The target is an HTH hxlR-type domain-containing protein from Bacteroidota.

Target sequence: MENQDLKSEKKFKEYFNLANSSRNFSCPVRDVVAHVSDKWSLLVVYALAGDGTLRFNELKSKIGDVSQRMLTVTVRKLEQDGLVKRTIYPEVPPRVEYQLTSLGMELLNKLVPLIDWAQENSNLIISSRKKAAK

Starting minibinder sequence: ESLFEEFEKQGGSPFVKAIKYLLKKLKKDKIESDEAAQYLITLYDIYKSDENKKLIAKVAKKYLSPEDAEFVISLIQ

Co-folded model of the target and the binder:
């Protein structure tokens, strides 16, 4: 007779070190999750999954409402984390293409259930938000 | 102008050719300030050096909006 709530609580503490009160100690798992879970990082990963390989302006157009500055920061961060690969063709002007790495594709596969959940529940969540804003 | 004289001293390296291409687009109003900023950051990522960092900062300060120039300089530090 196993308690699923107890197993879930133990796993959560293990991944995020929430029970460690003695020091302000950084967890590698928490650092990685925080680094990749922002709106723009998730949208870049999703956009590259659909088309495989995109140039900067194609990626910006596919996402829609991202600024040039924010996209620049986001793709550089994802490249530094090994989730996005930048391929440079040394022309004038240089042609630069972006694609997911194997690790980026693994991240995408873990994001699919979250996106499905958001898609199924978007009307409920947005309706609740509008009631609170009044 | 002294910035163009610096480019002539460096000759025809791939970096200098790319900068000259960008300057032509800026003078003709064929590229926006924020697009030029992204171009400069990309060139730094390709051709990293202290000399190129300084030149990119000079180009950004001279031709981009103050906000975009600060963005470029902060990212290439």
């Amino acid at each position: 007779m196993e308690n699923q709530d107890l197993k879930s609580e133990k796993k959560f503490k293990e991944y995020f070190n929430l029970a460690n009160s003695s020091r302000n100690f950084s967890c590698p798992v928490r650092d990685v999750v925080a680094h990749v879970s922002d709106k723009w990082s998730l949208l870049v990963v999703y956009a590259l999954a659909g088309d495989g390989t995109l140039r900067f302006n194609e990626l910006k157009s596919k996402i829609g409402d991202v600024s040039q500055r924010m996209l620049t920061v986001t793709v550089r961060k994802l490249e530094q984390d090994g989730l996005v690969k930048r391929t440079i063709y040394p022309e004038v002007p240089p042609r630069v293409e972006y694609q997911l790495t194997s690790l980026g594709m693994e991240l995408l596969n873990k994001l699919v259930p979250l996106i499905d959940w958001a898609q199924e529940n978007s009307n409920l969540i947005i309706s609740s938000r509008k009631k609170a804003a009044k | 102008e002294s910035l163009f004289e610096e480019f002539e001293k460096q000759g025809g390296s791939p970096f200098v050719k790319a900068i000259k291409y960008l300057l032509k687009k800026l003078k003709k109003d064929k590229i926006e300030s924020d697009e030029a900023a992204q171009y400069l950051i990309t060139l730094y990522d390709i051709y990293k050096s202290d000399e190129n960092k300084k030149l990119i900062a000079k180009v950004a300060k001279k031709y981009l909006s103050p906000e975009d120039a600060e963005f470029v300089i902060s990212l290439i530090q």

All structures here are computed, and every statement about binding comes from a prediction of the interface rather than a measurement.

Problem. The first trial makes the replacements K17→R, E67→Q and D68→G in the starting binder. What happens to computed binding?

Solution. It stays about level, so the starting design remains the parent sequence. In helix 5 of the binder, E67 and D68 each form a salt bridge with target R69, whereas Q67 and G68 keep no lasting hold on the target. Position 17 only grazes target V92 as either lysine or arginine, and binder Q38 gains a contact with target T72. The salt bridges appear dispensable, although the other changes could mask a cost.

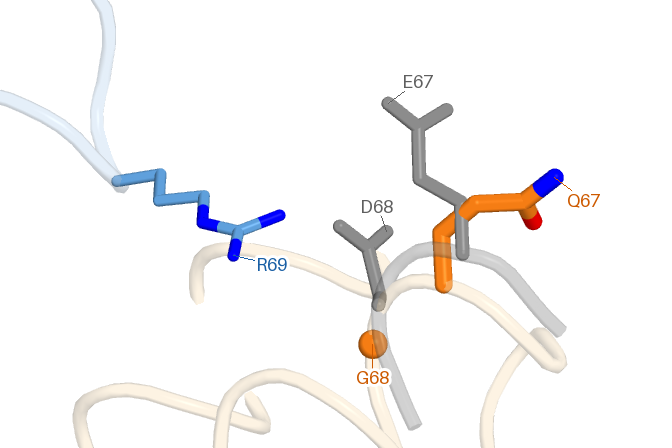
E67→Q and D68→G beside target R69, with old side chains in gray, new ones in orange and target residues in blue. The close-ups each come from a single predicted structure, whose polar contacts are dashed; the text goes by what most predictions agree on, which may be fewer bonds.

Problem. How does the binder fare with Q38→Y and E67→D?

Solution. Predicted affinity increases, and both replacements enter the parent sequence. Q38, in helix 3, lies against target F56 and Q68. Tyrosine keeps the F56 contact, meets target T72 and forms a hydrogen bond with target Y98. Meanwhile, the shorter D67 trades the salt bridge to target R69 for a backbone hydrogen bond. A ring with a polar tip plausibly suits this mixed aromatic and polar patch, but the trial cannot divide the credit between the replacements.

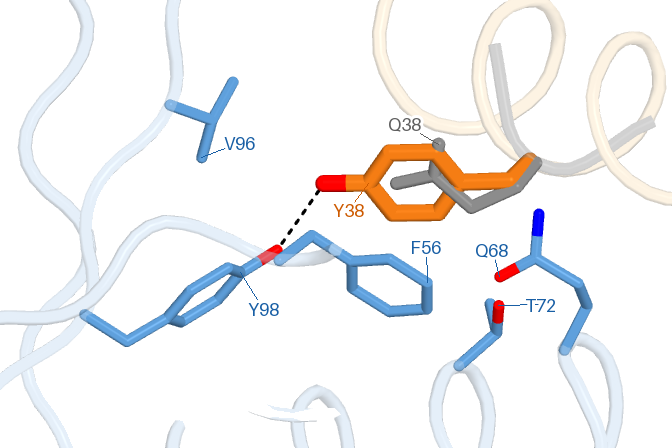
Q38→Y with target F56, Q68, T72, V96 and Y98.

Problem. What does A18→N, in helix 2 of the binder, do on its own?

Solution. Computed binding goes up, and N18 is carried forward. Alanine scarcely reaches V92 and P94 in the target's loop, while asparagine rests against both. No hydrogen bond to the target appears, so the benefit probably comes from a somewhat larger side chain fitting the space beside the loop.

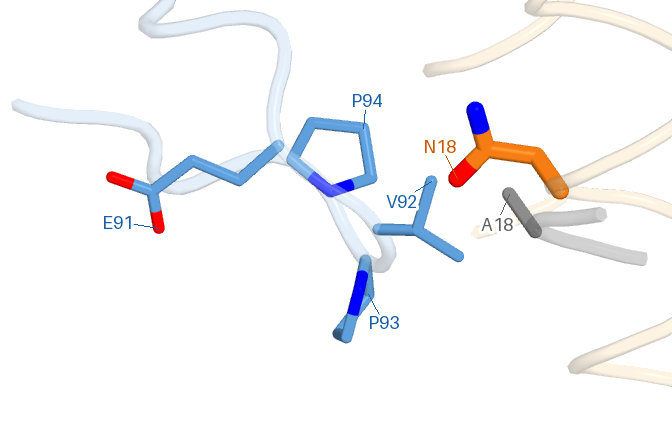
A18→N beside the target loop from E91 to P94.

Problem. Is the pair Y21→T and E35→Y expected to help or hurt?

Solution. It is expected to hurt, and the parent sequence stands. Binder Y21 covers target V92 and P93, but the short threonine reaches only V92. The new tyrosine at binder position 35 merely brushes target N57 and Q68, much as glutamate brushes Q68. Aromatic rings stack well against proline, so losing the P93 contact is the likelier cause.

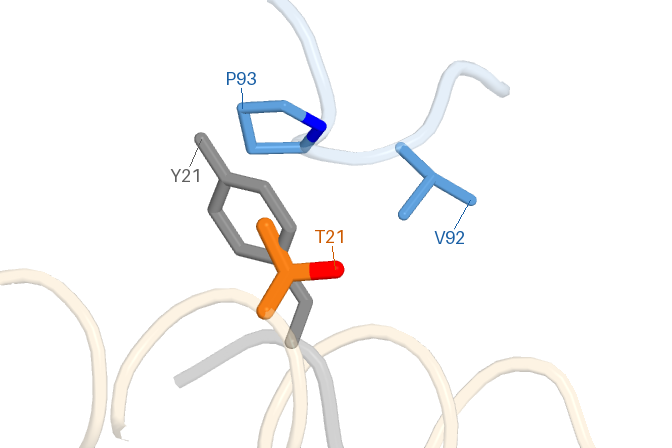
Y21→T next to target V92 and P93.

Problem. This trial combines E35→D, L43→A and D45→N, all in helix 3. Where does predicted affinity go?

Solution. It decreases sharply, and none of the replacements is kept. Binder D45 forms salt bridges with target R76 and R86, while neutral asparagine loses them and hardly meets R86. Shrinking L43 to alanine nearly removes its contact with target P94, and position 35 stays marginal. Contacts gained elsewhere, including binder I46 with target P90, do not compensate. The lost charge pairing and the lost nonpolar contact are both plausible causes.

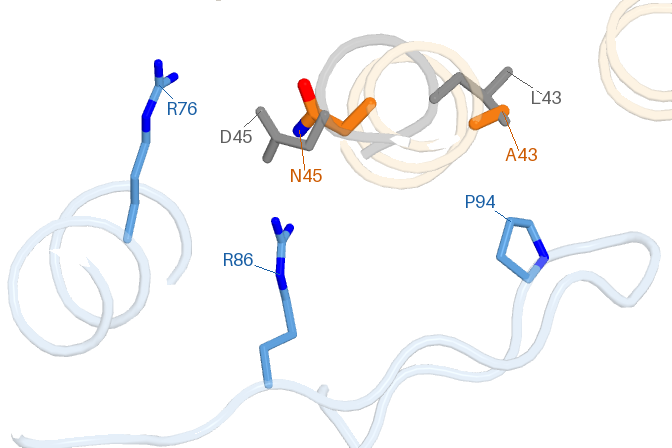
D45→N and L43→A with target R76, R86 and P94.

Problem. What follows from the single replacement Q10→R in helix 1?

Solution. Computed binding is essentially unchanged, and the parent sequence keeps Q10. Neither glutamine nor arginine makes a lasting contact with the target. The added positive charge presumably matters little because it sits away from the interface.

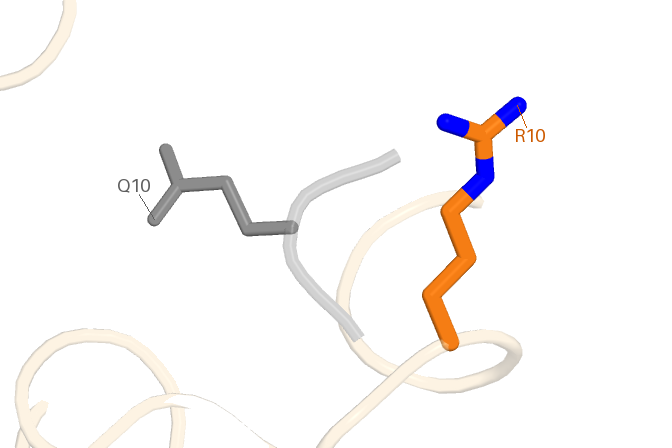
Q10→R, with the old binder laid onto the new pose and no target residue near enough to draw.

Problem. Do F15→L, K24→R and T42→I together make a better or a poorer predicted binder?

Solution. They make a better predicted binder, which becomes the parent sequence. Binder positions 15 and 24, in helix 2, stay off the target before and after. In helix 3, T42 only skims target V96, but isoleucine nestles against target R86, P94 and V96. Binder Y38 also picks up target Q68. Exchanging threonine's hydroxyl for more hydrocarbon should suit this largely nonpolar spot, making I42 the likeliest contributor, though it is not tested alone.

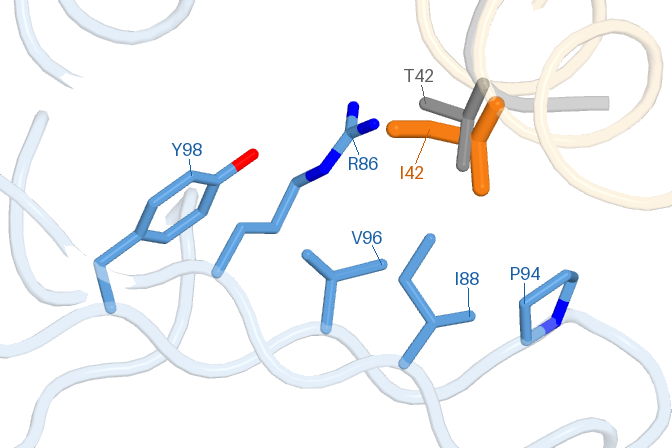
T42→I among target R86, I88, P94, V96 and Y98.

Problem. How does computed binding respond to Y38→F with F71→E?

Solution. It goes down, so the parent sequence is retained. Without a hydroxyl, binder F38 cannot hydrogen bond to target Y98. It stays on target F56 and meets V96, but leaves Q68 and T72. In helix 5, binder F71 spans target R69, T72 and V73, whereas glutamate holds only R69, now with a salt bridge. That charge pair does not rescue the design, and either replacement could account for the decline.

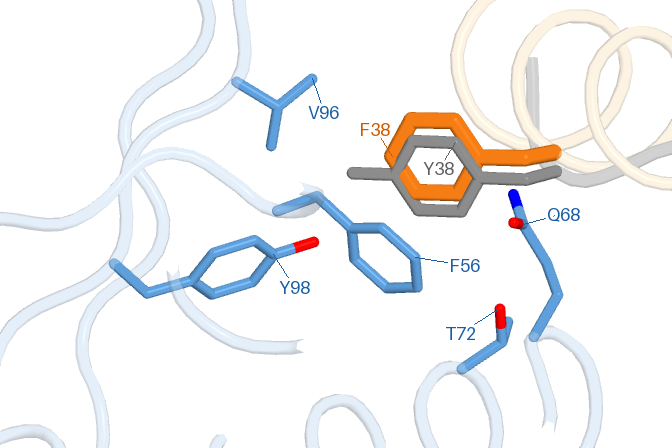
Y38→F with target F56, Q68, T72, V96 and Y98.

Problem. What is the effect of Y38→D together with I41→V?

Solution. The result is a much poorer predicted binder and is set aside. Binder D38 touches target Q68 and hydrogen bonds to T72, but has no contact with F56 or Y98. Position 41 meets target R76 as either isoleucine or valine. Nearby, binder D34 loses target Q68 and binder I42 loses target R86. The pattern suggests that a short, charged side chain cannot stand in for the tyrosine, though V41 may share the blame.

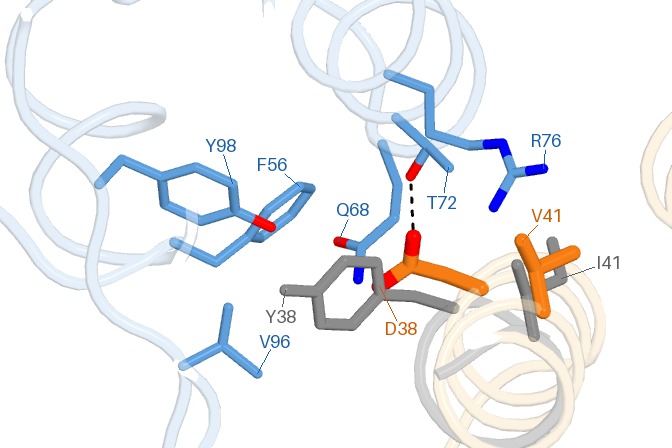
Y38→D and I41→V with target F56, Q68, T72, R76 and Y98.

Problem. Suppose the binder takes N18→R and V72→I. Does predicted affinity change?

Solution. It decreases, and both replacements are dropped. Binder R18 keeps asparagine's contact with target V92 and adds a hydrogen bond to the backbone of target P90. Binder position 72, in helix 5, stays clear of the target in both forms. Elsewhere, binder L75 gains target R76, but Y38 loses target Q68 and T72, and I46 loses target P94. One of the larger side chains may shift how the binder sits, at a cost exceeding the value of the new bond.

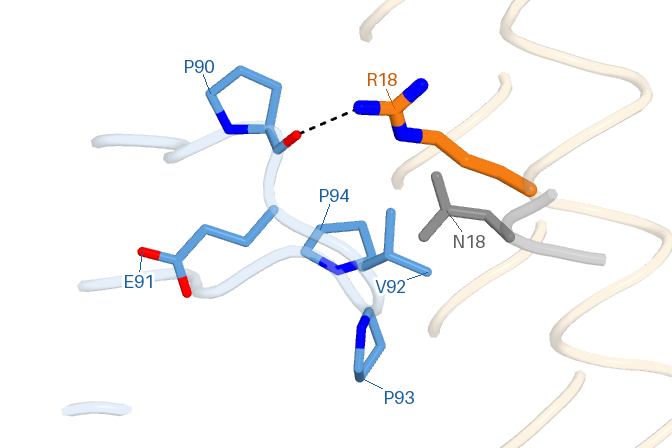
N18→R along the target loop from P90 to P94.

Problem. What becomes of the complex with E35→P, I42→F and D45→G?

Solution. Computed binding goes down steeply, and the parent sequence is unchanged. The prediction cannot place this binder reliably, so there are no new contacts to interpret. In the parent, E35 is peripheral, I42 fits against target R86, P94 and V96, and D45 pairs with target R76 and R86. Glycine removes that charge, phenylalanine may crowd the site, and both proline and glycine tend to destabilize helices. Any of these could contribute.

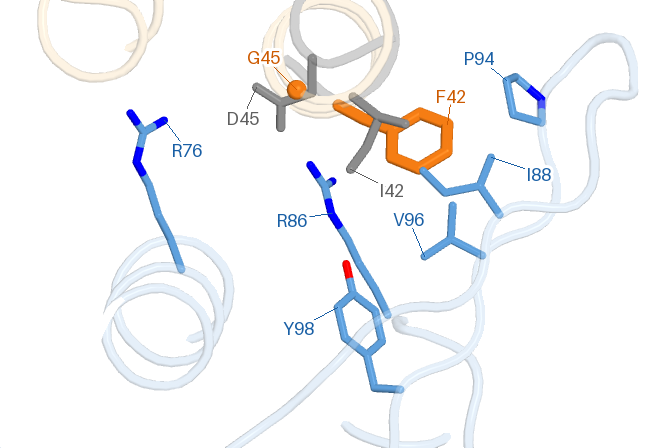
I42→F and D45→G with target R76, R86, P94 and V96.

Problem. How does a binder carrying Y38→H and L43→I compare with the parent sequence?

Solution. It is a poorer predicted binder and is not adopted. Binder H38 still lies against target F56 and Q68, but its hydrogen bond goes to T72 instead of Y98. Binder position 43 touches target P94 as either leucine or isoleucine. Histidine's shorter reach may explain the loss, although isoleucine's different branching could also matter.

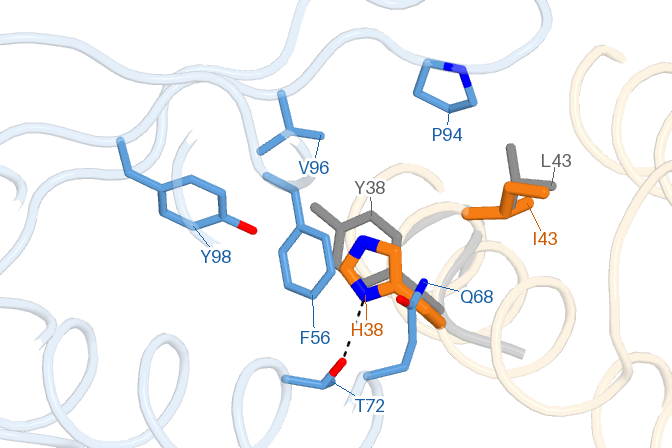
Y38→H and L43→I with target F56, Q68, T72, P94 and Y98.

Problem. Y38→H now comes with F71→N. What is the expected effect?

Solution. The pair is expected to hurt badly, and the parent sequence stays. Binder H38 again meets target F56 and bonds to T72, this time without Q68. Binder N71 keeps target R69 but gives up T72 and V73, and new contacts from binder L75 to target V73 and R76 do not make up for it. The drop is larger than when H38 accompanies I43, which points to a cost from losing the ring at position 71.

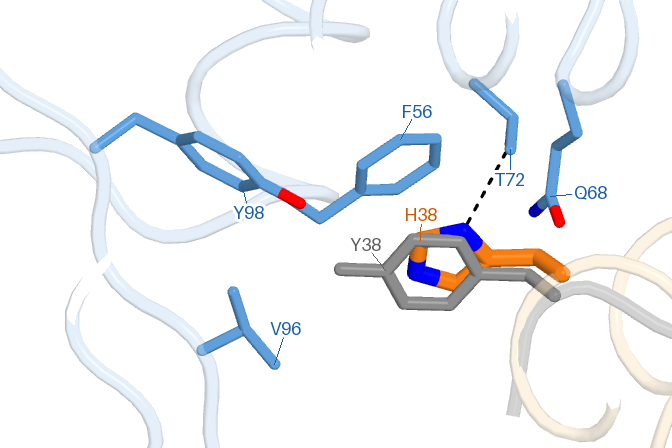
Y38→H with target F56, Q68, T72, V96 and Y98.

Problem. What do Y39→R and L75→S do to computed binding?

Solution. It goes down, so neither is retained. Binder Y39, in helix 3, lies across target P93 and P94, and arginine exchanges that for a hydrogen bond to the P94 backbone. In helix 5, L75 has only glancing contact with target T72 and R76, while S75 makes a backbone hydrogen bond with R76. The ring covering the prolines seems worth more than these polar bonds, but the replacements are not separated.

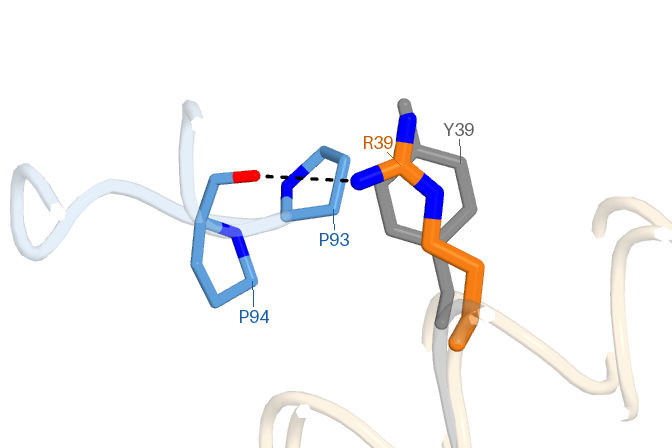
Y39→R beside target P93 and P94.

Problem. Which way does predicted affinity move with N18→S and Y38→E?

Solution. It decreases by a wide margin, and the parent sequence holds. Binder E38 retains only target F56, losing Q68, T72 and the bond to Y98. Binder S18 contacts target P93 in place of V92. Losses spread further, as binder Y21, Y39 and I42 let go of target V92, P93 and R86, respectively. As with aspartate, an acid seems a poor substitute at position 38, though the smaller serine may also loosen the fit at the loop.

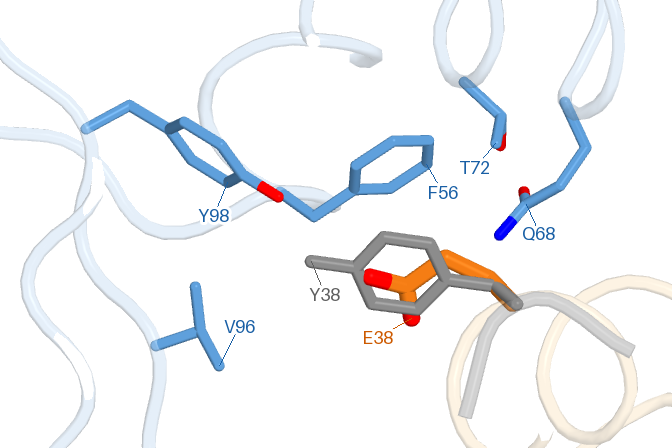
Y38→E with target F56, Q68, T72, V96 and Y98.

Problem. Does L75→V alone alter computed binding?

Solution. It makes no clear difference, and leucine stays in the parent sequence. Binder L75 just skirts target T72 and R76, while valine settles against R76. The closer contact brings no evident benefit, suggesting that this edge position accepts either nonpolar side chain.

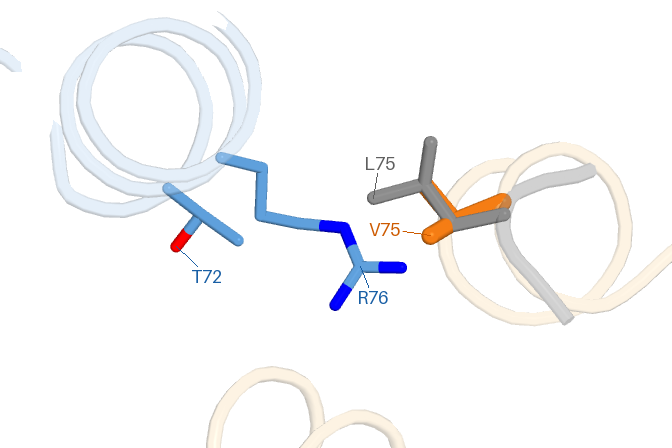
L75→V near target T72 and R76.

Problem. What is the outcome of F71→K by itself?

Solution. Predicted affinity decreases greatly, and the replacement is rejected. Binder F71 covers target R69, T72 and V73, but lysine keeps only V73. Binder Y38 also loses target Q68, while binder L75 gains contact with target R76. This trial isolates position 71 and agrees with the glutamate and asparagine trials: a broad nonpolar ring appears to suit this face of the target's helix. Lysine may additionally be repelled by target R69.

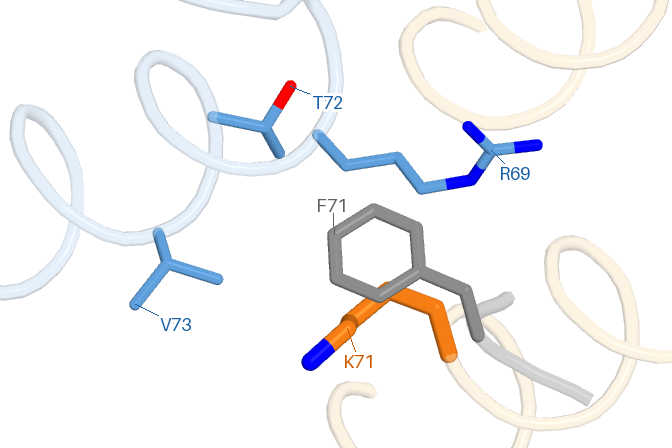
F71→K against target R69, T72 and V73.

The best design overall carries F15→L, A18→N, K24→R, Q38→Y, T42→I and E67→D. It is a far better predicted binder than the starting design, and its interface is modelled with confidence.

Final sequence: ESLFEEFEKQGGSPLVKNIKYLLRKLKKDKIESDEAAYYLIILYDIYKSDENKKLIAKVAKKYLSPDDAEFVISLIQ

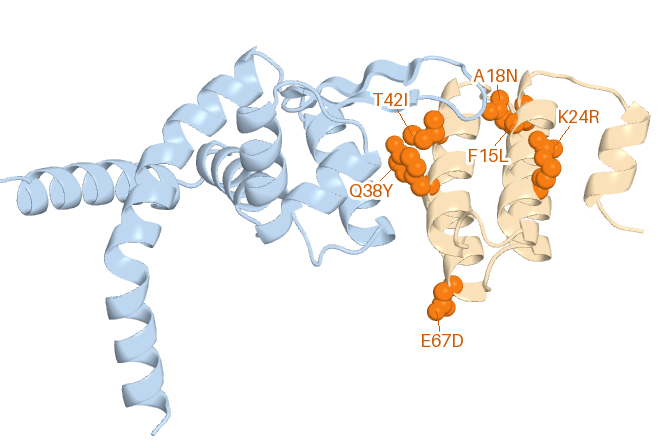
The whole final complex, with the target in pale blue, the binder in pale orange and side chains that differ from the start as orange spheres.

The predictions favor a binder whose helix 3 carries much of the interface. They favor tyrosine at position 38, lying against target F56, Q68 and T72 and bonding to Y98, and isoleucine at 42, against target R86, P94 and V96. They also support an acidic D45 between target R76 and R86, with nonpolar L43 and I46 beside target P94. The target's loop from V92 to P94 appears to want the rings of binder Y21 and Y39, plus a modestly sized asparagine at 18. In helix 5, the predictions favor phenylalanine at 71 across target R69, T72 and V73, while the salt bridges to R69 look less important.

The predictions argue against polar or charged residues at binder position 71, acids at 38, removing the charge at 45, and proline or glycine within helix 3, although only position 71 is tested alone among these. Across the trials, designs that give up an aromatic contact for a new hydrogen bond or salt bridge are poorer predicted binders.